A site that combines exposed strand backbone and hydrophobic side chains with a polar loop and a charged lysine asks a binder to supply hydrogen bonds, close packing and complementary charge at once. Here the site lies on a LytR/AlgR family response regulator transcription factor from Arcicella, and the binder is an antibody Fv. All structures and binding outcomes are computational predictions, not assay results.

Target sequence: MKNQKDSEREIVNVGVDKIEVSDIVMLQATINYTIIYMNNGKQYLSAKTIKSYETLCKKESFLRIHRSYIINSEYLTDYSFVNSYVILSNTMKASISRRCRNQFKMYYVQRKKRMATQK

Starting Fv: VH: QVQLVQSGAEVKETGESLNISCKVSGNSLTSYWISWVRQMPGNGLEWMGRIDPSDSETNYRPSFQGHVTISADKSTSTAYLQWRSLKASDTAMYYCARQPGGDILPIDSIRSFDIWGQGTMVTVSS VL: EIVMTQSPLTLPVTPGAPASISCRSSQSIPEIGGYILVDWYLQKPGQSPQLLIYLVSKRYSGVPDRFSGSGSGTDFTLKISRVEAEDVGVYYCMQSHSGFDFGQGTRLEIK

The predicted pose of the binder on its target:
Amino acid sequence: MKNQKDSEREIVNVGVDKIEVSDIVMLQATINYTIIYMNNGKQYLSAKTIKSYETLCKKESFLRIHRSYIINSEYLTDYSFVNSYVILSNTMKASISRRCRNQFKMYYVQRKKRMATQK
Amino acid sequence: QVQLVQSGAEVKETGESLNISCKVSGNSLTSYWISWVRQMPGNGLEWMGRIDPSDSETNYRPSFQGHVTISADKSTSTAYLQWRSLKASDTAMYYCARQPGGDILPIDSIRSFDIWGQGTMVTVSS
Amino acid sequence: EIVMTQSPLTLPVTPGAPASISCRSSQSIPEIGGYILVDWYLQKPGQSPQLLIYLVSKRYSGVPDRFSGSGSGTDFTLKISRVEAEDVGVYYCMQSHSGFDFGQGTRLEIK
């Protein structure tokens, strides 16, 4: 199924840069902007609301976990059930909204099972 | 070269409706927002709200929400500022201004009000 | 809403002398990727505002190098190394991180 992964790549041109959607670690809403954090440490800014990027959540790895956060679970490094946050590979902490807590916990359990069976 | 050309001065009475316009002339190769900025007589600048003409997404300063309507006509590259019922306190100069970057851009890109219209004076008498 | 407070409100300057305008925000303006979204604008008499400085310290195209900006946190400064007659007008700082808030303006005058 190697070709299916390649055919699902999505590339966005940003000036002279090309960004792949799979390289996005997370998106963070500010009042005026949506910040896009890349796995190479680069950051981009969009003047559109984070809601306009919810179409990314059609991909299994992308989750809207808070009004201010869309994360890519491929870059998830830690999860605090008690304090309701995750940490991504860029060391950033993202809160999980009260509304998303149970759904995320169920997702995390399934993710851990899936990763355990790949060993 | 991009220019913002506003409609002419208006003299109105309280309770009347008004629609003023801001036309983007020239070819913009990038997406942009059009903001409206109020300057009351003898006072400074106050941002009112903005619109992305491509999809009509709008943002308002909360104090202007419900008091004015910002709209755009994508086919004519024109933004509008509208009042249903004018008050004497609406007497002011109104500017439109462009911000580049409705698109995803590098973090150090310009996103400021880089191009301004000439202004539309609105005078509201009781 | 962030309140941007400028000082002085009126700045009389001898031609050729330096000028400095202060802008203080009611709360810290955070960095995004090492950059701060604070601008400076000039409104010359009878004209529309024009952009001078963006991202605290970057000069807009065509702005003379006698204009410079600096600052972080709550304190931002515009400096003019040698004031010229064409610099007369009202200067506004503006933050665009959270909403869009202008300072009240500083009127620069030649004395």

Numbering is sequential along each chain rather than by an antibody scheme, and binder residues are labelled heavy or light. Each variant is made from the template, the best design so far.

## Variant 1

Heavy Arg111 to Ile (CDR-H3) with light His97 to Tyr (CDR-L3) merits a look, because it is predicted to impair binding. The arginine packs against target Tyr33 and Leu45 and hydrogen-bonds to the latter's backbone, whereas isoleucine makes no lasting contact. The new tyrosine reaches target Thr30, but heavy Glu57 loses its salt bridge to target Lys48. Neither edit can be blamed alone, and both are dropped.

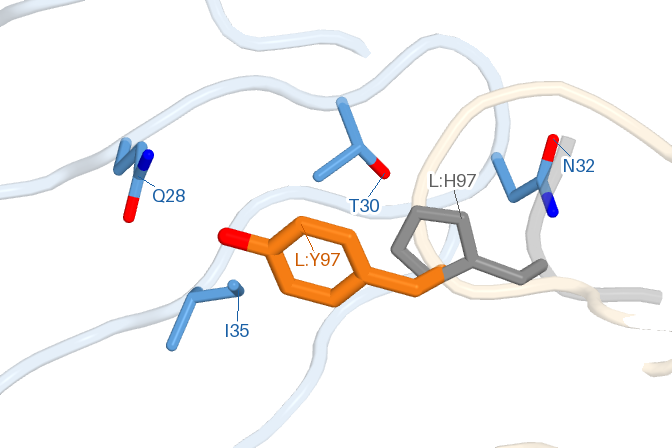
Light His97 to Tyr, with the old side chain gray, the new one orange, and target Gln28, Thr30, Asn32 and Ile35 blue. Here and below, any dashes link polar atoms that lie close in one sampled model; the text counts only contacts that most of the models share.

## Variant 2

Heavy Gly102 to Ser in CDR-H3 is expected to leave affinity about the same. Both residues only graze target Ser46, Ala47 and Lys48, so the hydroxyl apparently finds no useful partner. The template is kept.

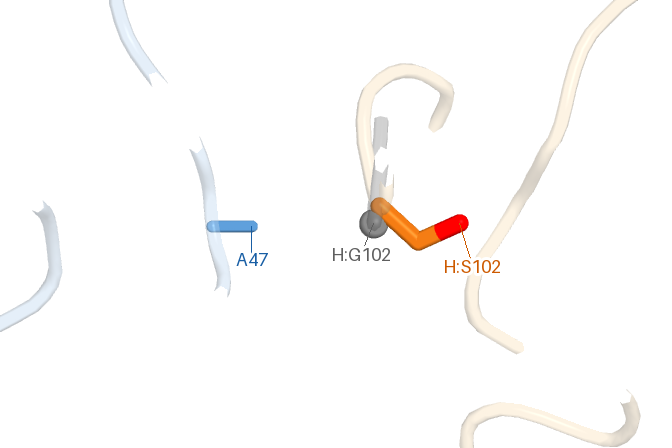
Heavy Gly102 to Ser beside target Ala47.

## Variant 3

Relative to the template, heavy Asp55 to Phe in CDR-H2 makes the predicted interaction weaker. The ring rests against target Lys48 where aspartate forms a salt bridge, and the bridge from heavy Glu57 also disappears. Nonpolar contact seems a poor substitute for charge pairing here, and aspartate stays.

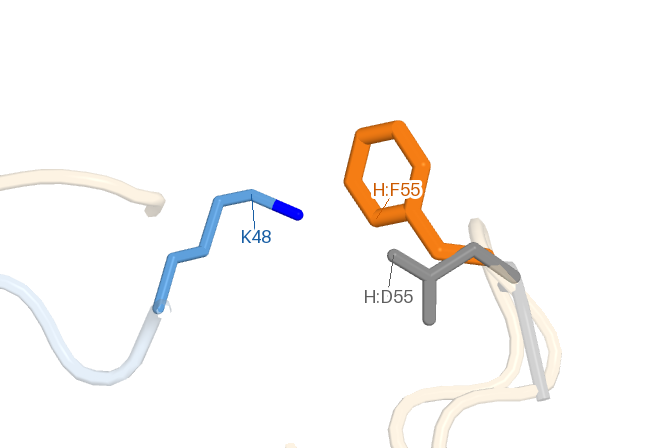
Heavy Asp55 to Phe beside target Lys48.

## Variant 4

Heavy Ile104 to Pro with heavy Arg111 to Ile, both in CDR-H3, is of interest because it hardly moves computed binding. Proline keeps target Ile36, trades Val14, Tyr44 and Tyr53 for Val12 and Ser46, and adds a backbone hydrogen bond with target Gly15. The arginine's contacts vanish again, while heavy Gln99 bonds to target Tyr33. Gains may offset losses, and the template stands.

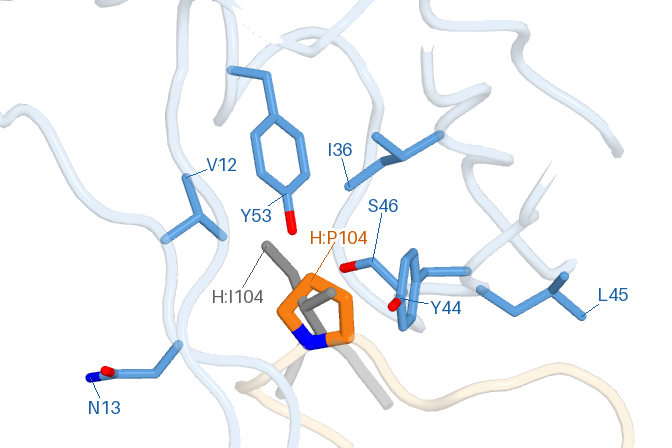
Heavy Ile104 to Pro among target Val12, Ile36, Tyr44, Ser46 and Tyr53.

## Variant 5

Light His97 to Asn is expected to leave affinity essentially intact. Histidine skims target Asn32, and asparagine likewise skims the target's Ile31 to Tyr33 loop, suggesting that neither side chain contributes much. The edit is not retained.

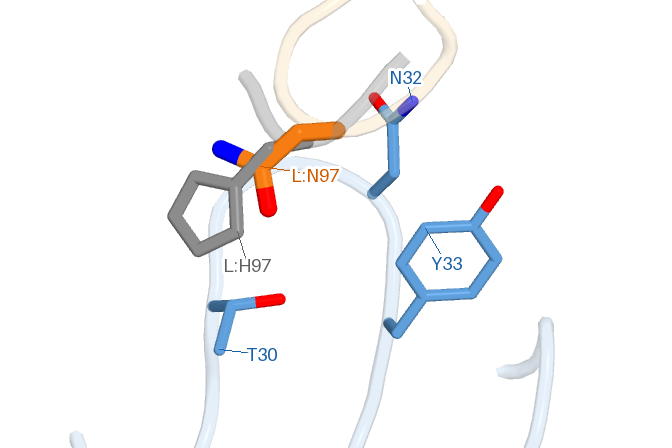
Light His97 to Asn near target Thr30, Asn32 and Tyr33.

## Variant 6

Compared with the template, heavy Gly102 to Asp with light Phe100 to Trp (CDR-L3) weakens the modelled interaction. Either aromatic residue lies against target Asn32. The aspartate only brushes target Ala47 and forms no salt bridge, while heavy Glu57 and Ile104 lose target Lys48 and Tyr53, respectively. An unpaired charge may be costly, although the edits are not separated. The pair is discarded.

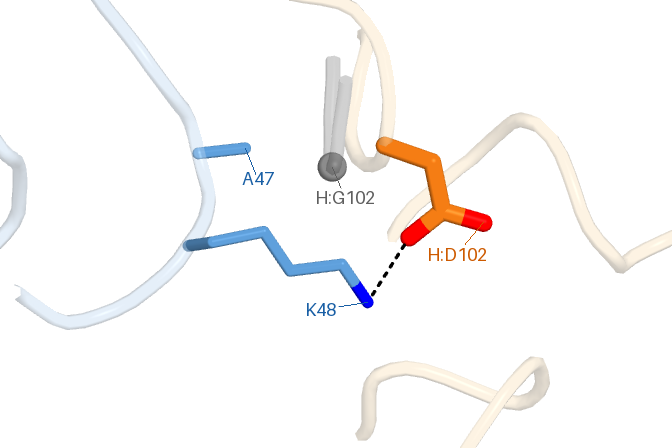
Heavy Gly102 to Asp near target Ala47 and Lys48.

## Variant 7

Heavy Glu57 to Arg (CDR-H2) with light Gly33 to Leu (CDR-L1) deserves attention, because it is predicted to impair binding severely. In the template, the glutamate pairs with target Lys48 and the glycine backbone bonds to target Gln43. The variant cannot be placed reliably on the target, so charge repulsion and crowding remain conjectures. The template is unchanged.

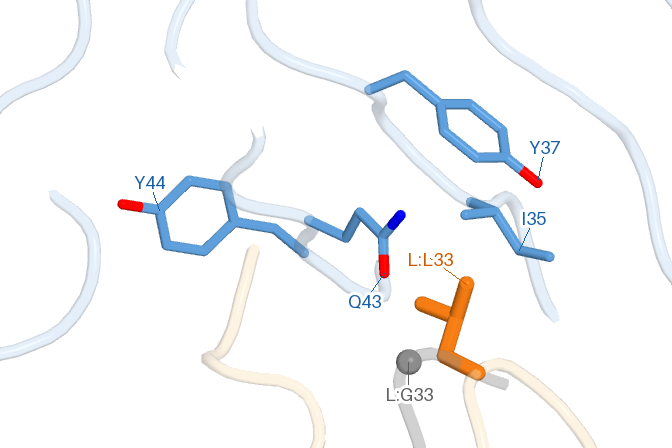
Light Gly33 to Leu with target Ile35, Tyr37, Gln43 and Tyr44.

## Variant 8

Light Leu37 to Phe (CDR-L1) with light Phe100 to Trp is expected to raise affinity. Leucine contacts target Tyr33, while the broader phenylalanine also reaches Leu45. Tryptophan keeps the contact with target Asn32, and the light Ser96 and His97 backbones gain hydrogen bonds to that loop. The heavy Glu57 salt bridge is lost, so it appears dispensable. Since tryptophan also occurs in the weaker variant 6, phenylalanine is a plausible contributor, but it is not tested alone. This variant becomes the template.

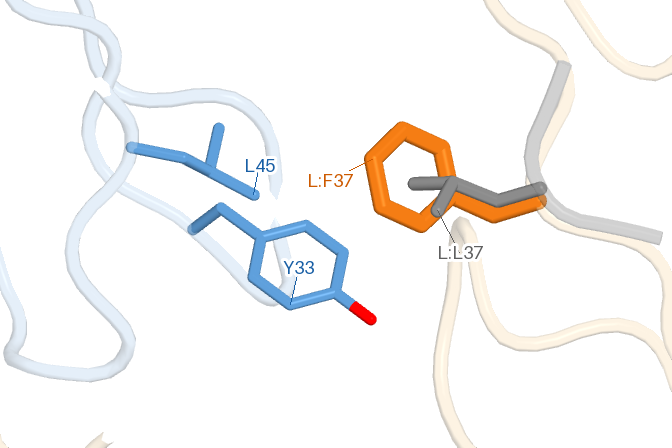
Light Leu37 to Phe beside target Tyr33 and Leu45.

## Variant 9

Against the new template, heavy Arg50 to Leu (CDR-H2) with light Ser96 to Val (CDR-L3) makes the predicted interaction weaker. Leucine gives up the arginine's marginal contacts with target Asn32 and Ala47. Valine keeps the backbone bond to target Asn32 but replaces serine's hydrogen bonds to Tyr33 with packing. A branched side chain may suit this loop poorly, though either edit could be responsible. Neither is kept.

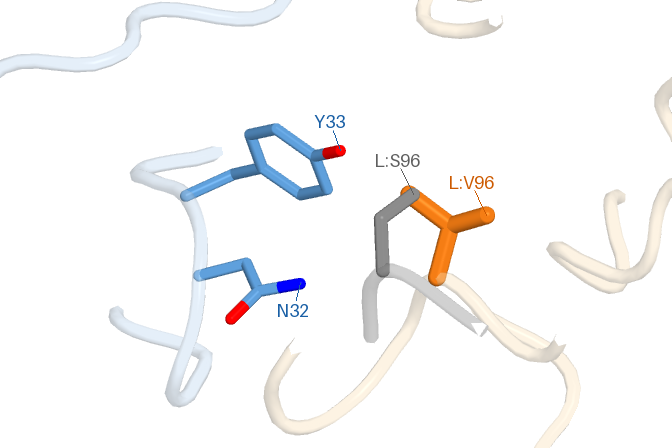
Light Ser96 to Val beside target Asn32 and Tyr33.

## Variant 10

Light Phe37 to Asn with light Ser98 to Thr (CDR-L3) is worth examining, because it sharply impairs computed binding. Threonine meets target Ile31 just as serine does. The small, polar asparagine, however, loses the ring's packing on target Tyr33 and Leu45, and hydrogen bonds from neighbouring binder residues also go. Lost hydrophobic cover is the likelier cause, and the template holds.

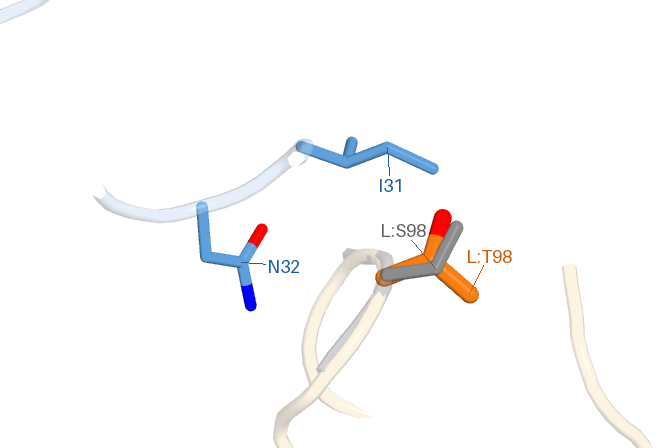
Light Ser98 to Thr beside target Ile31 and Asn32.

## Variant 11

Heavy Arg50 to His with light Gly99 to Asn (CDR-L3) is expected to leave affinity roughly unchanged. Histidine forfeits only glancing contacts. The bond from light position 99 to target Asn32 survives, presumably because it uses the binder's backbone. Neither edit is carried forward.

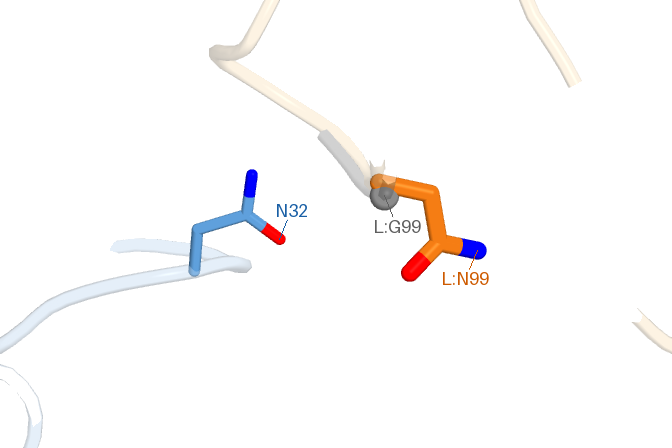
Light Gly99 to Asn beside target Asn32.

## Variant 12

Relative to the template, heavy Trp33 to Met (CDR-H1) with light Ser96 to Gly makes the modelled interaction stronger. Methionine preserves packing on target Ala47, and glycine keeps the bond to target Asn32 while losing those to Tyr33. The backbones of heavy Gly101 and Gly102 now bond to target Ala47 and Ser46, respectively, and heavy Ile110 replaces heavy Arg111 against target Leu45. The smaller residues may let CDR-H3 settle differently, but their contributions cannot be separated. Both enter the template.

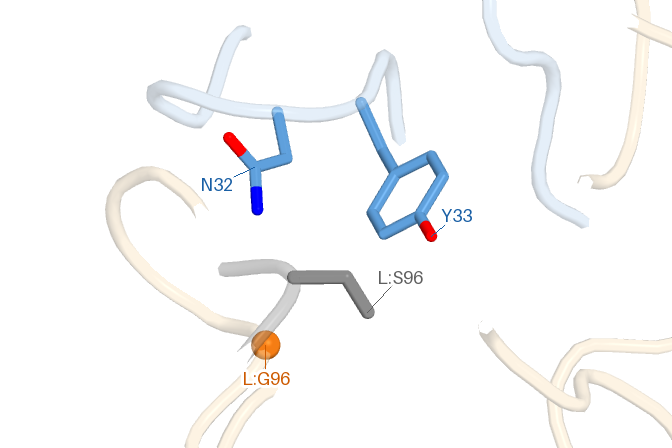
Light Ser96 to Gly beside target Asn32 and Tyr33.

## Variant 13

Heavy Leu105 to Ile in CDR-H3 merits a look, because it is predicted to improve binding. Both residues pair backbone to backbone with target Leu45, but isoleucine also packs against it. Branching close to the main chain favors strand geometry and may explain the fit. Heavy Ser54 additionally bonds to target Lys48, and heavy Ile110 reaches target Tyr33. The edit joins the template.

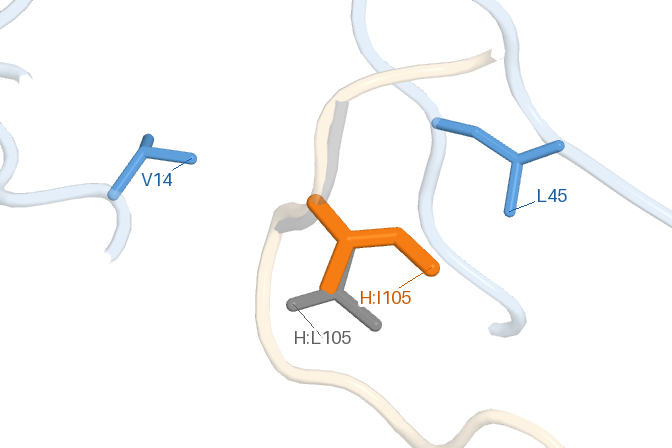
Heavy Leu105 to Ile near target Val14 and Leu45.

## Variant 14

Heavy Gly102 to Asn with heavy Ile107 to Asn, both in CDR-H3, is expected to lower affinity greatly. Heavy Ile107 covers target Ile35, Gln43 and Leu45 and pairs with the Gln43 backbone, while its replacement holds no stable contact. Heavy Asn102 trades glycine's bond to target Ser46 for packing and bonds to target Gly15. The binder shifts, separating heavy Ile104 from target Val14 and Ile36 and breaking the backbone bond of heavy Ile105. Loss of a hydrophobic anchor is plausible, though either edit could drive the shift. Both are rejected.

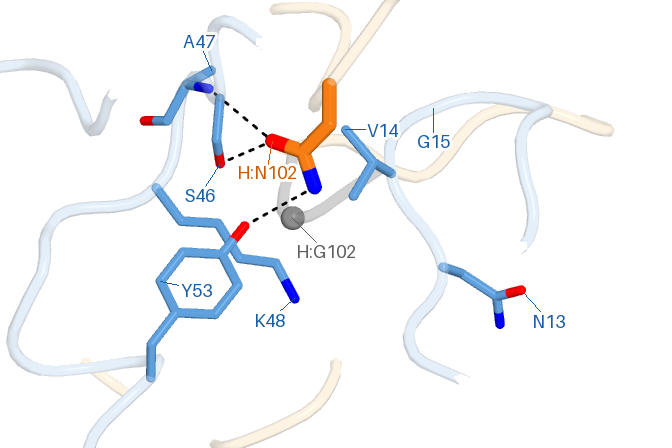
Heavy Gly102 to Asn, with the old binder overlaid on the new pose, near target Val14, Gly15, Ser46, Ala47 and Lys48.

## Final design and site preferences

Variant 13 is the best overall, with far better predicted binding than the start and a confidently modelled interface. It carries heavy Trp33 to Met and Leu105 to Ile, and light Leu37 to Phe, Ser96 to Gly and Phe100 to Trp.

Final Fv: VH: QVQLVQSGAEVKETGESLNISCKVSGNSLTSYMISWVRQMPGNGLEWMGRIDPSDSETNYRPSFQGHVTISADKSTSTAYLQWRSLKASDTAMYYCARQPGGDIIPIDSIRSFDIWGQGTMVTVSS VL: EIVMTQSPLTLPVTPGAPASISCRSSQSIPEIGGYIFVDWYLQKPGQSPQLLIYLVSKRYSGVPDRFSGSGSGTDFTLKISRVEAEDVGVYYCMQGHSGWDFGQGTRLEIK

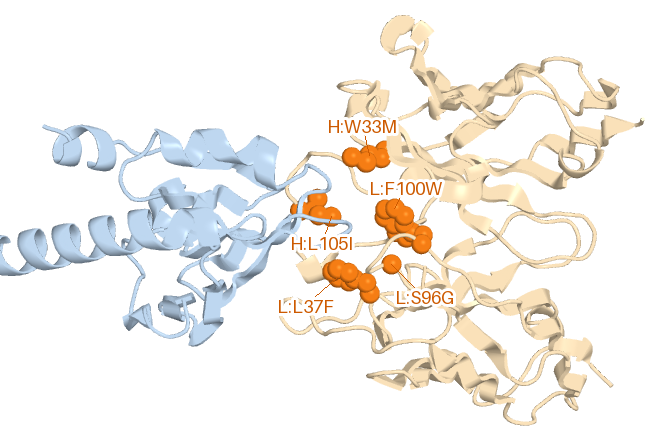
The final complex, with the target pale blue, the binder pale orange, and side chains that differ from the start as orange spheres.

The predictions favor a hydrophobic CDR-H3 laid along the target's strands. Heavy Ile104 and Pro106 cover target Val14 and Tyr44, heavy Ile105 and Ile107 combine packing with backbone pairing, and heavy Ile110 spans target Tyr33 and Leu45. Heavy Gly101 and Gly102 add backbone bonds, and heavy Met33 meets target Ala47. Target Lys48 is suited by acidic heavy Asp52 and Asp55. The target's Ile31 to Tyr33 loop is best served by aromatics at light 37 and 100 and by CDR-L3 backbone bonds, with a small residue at light 96.

The predictions disfavor replacing the charge at heavy 55 with a ring. On the less certain evidence of paired edits, they also argue against asparagine at light 37 or heavy 107, aspartate or asparagine at heavy 102, valine at light 96, and charge reversal at heavy 57 combined with bulk at light 33.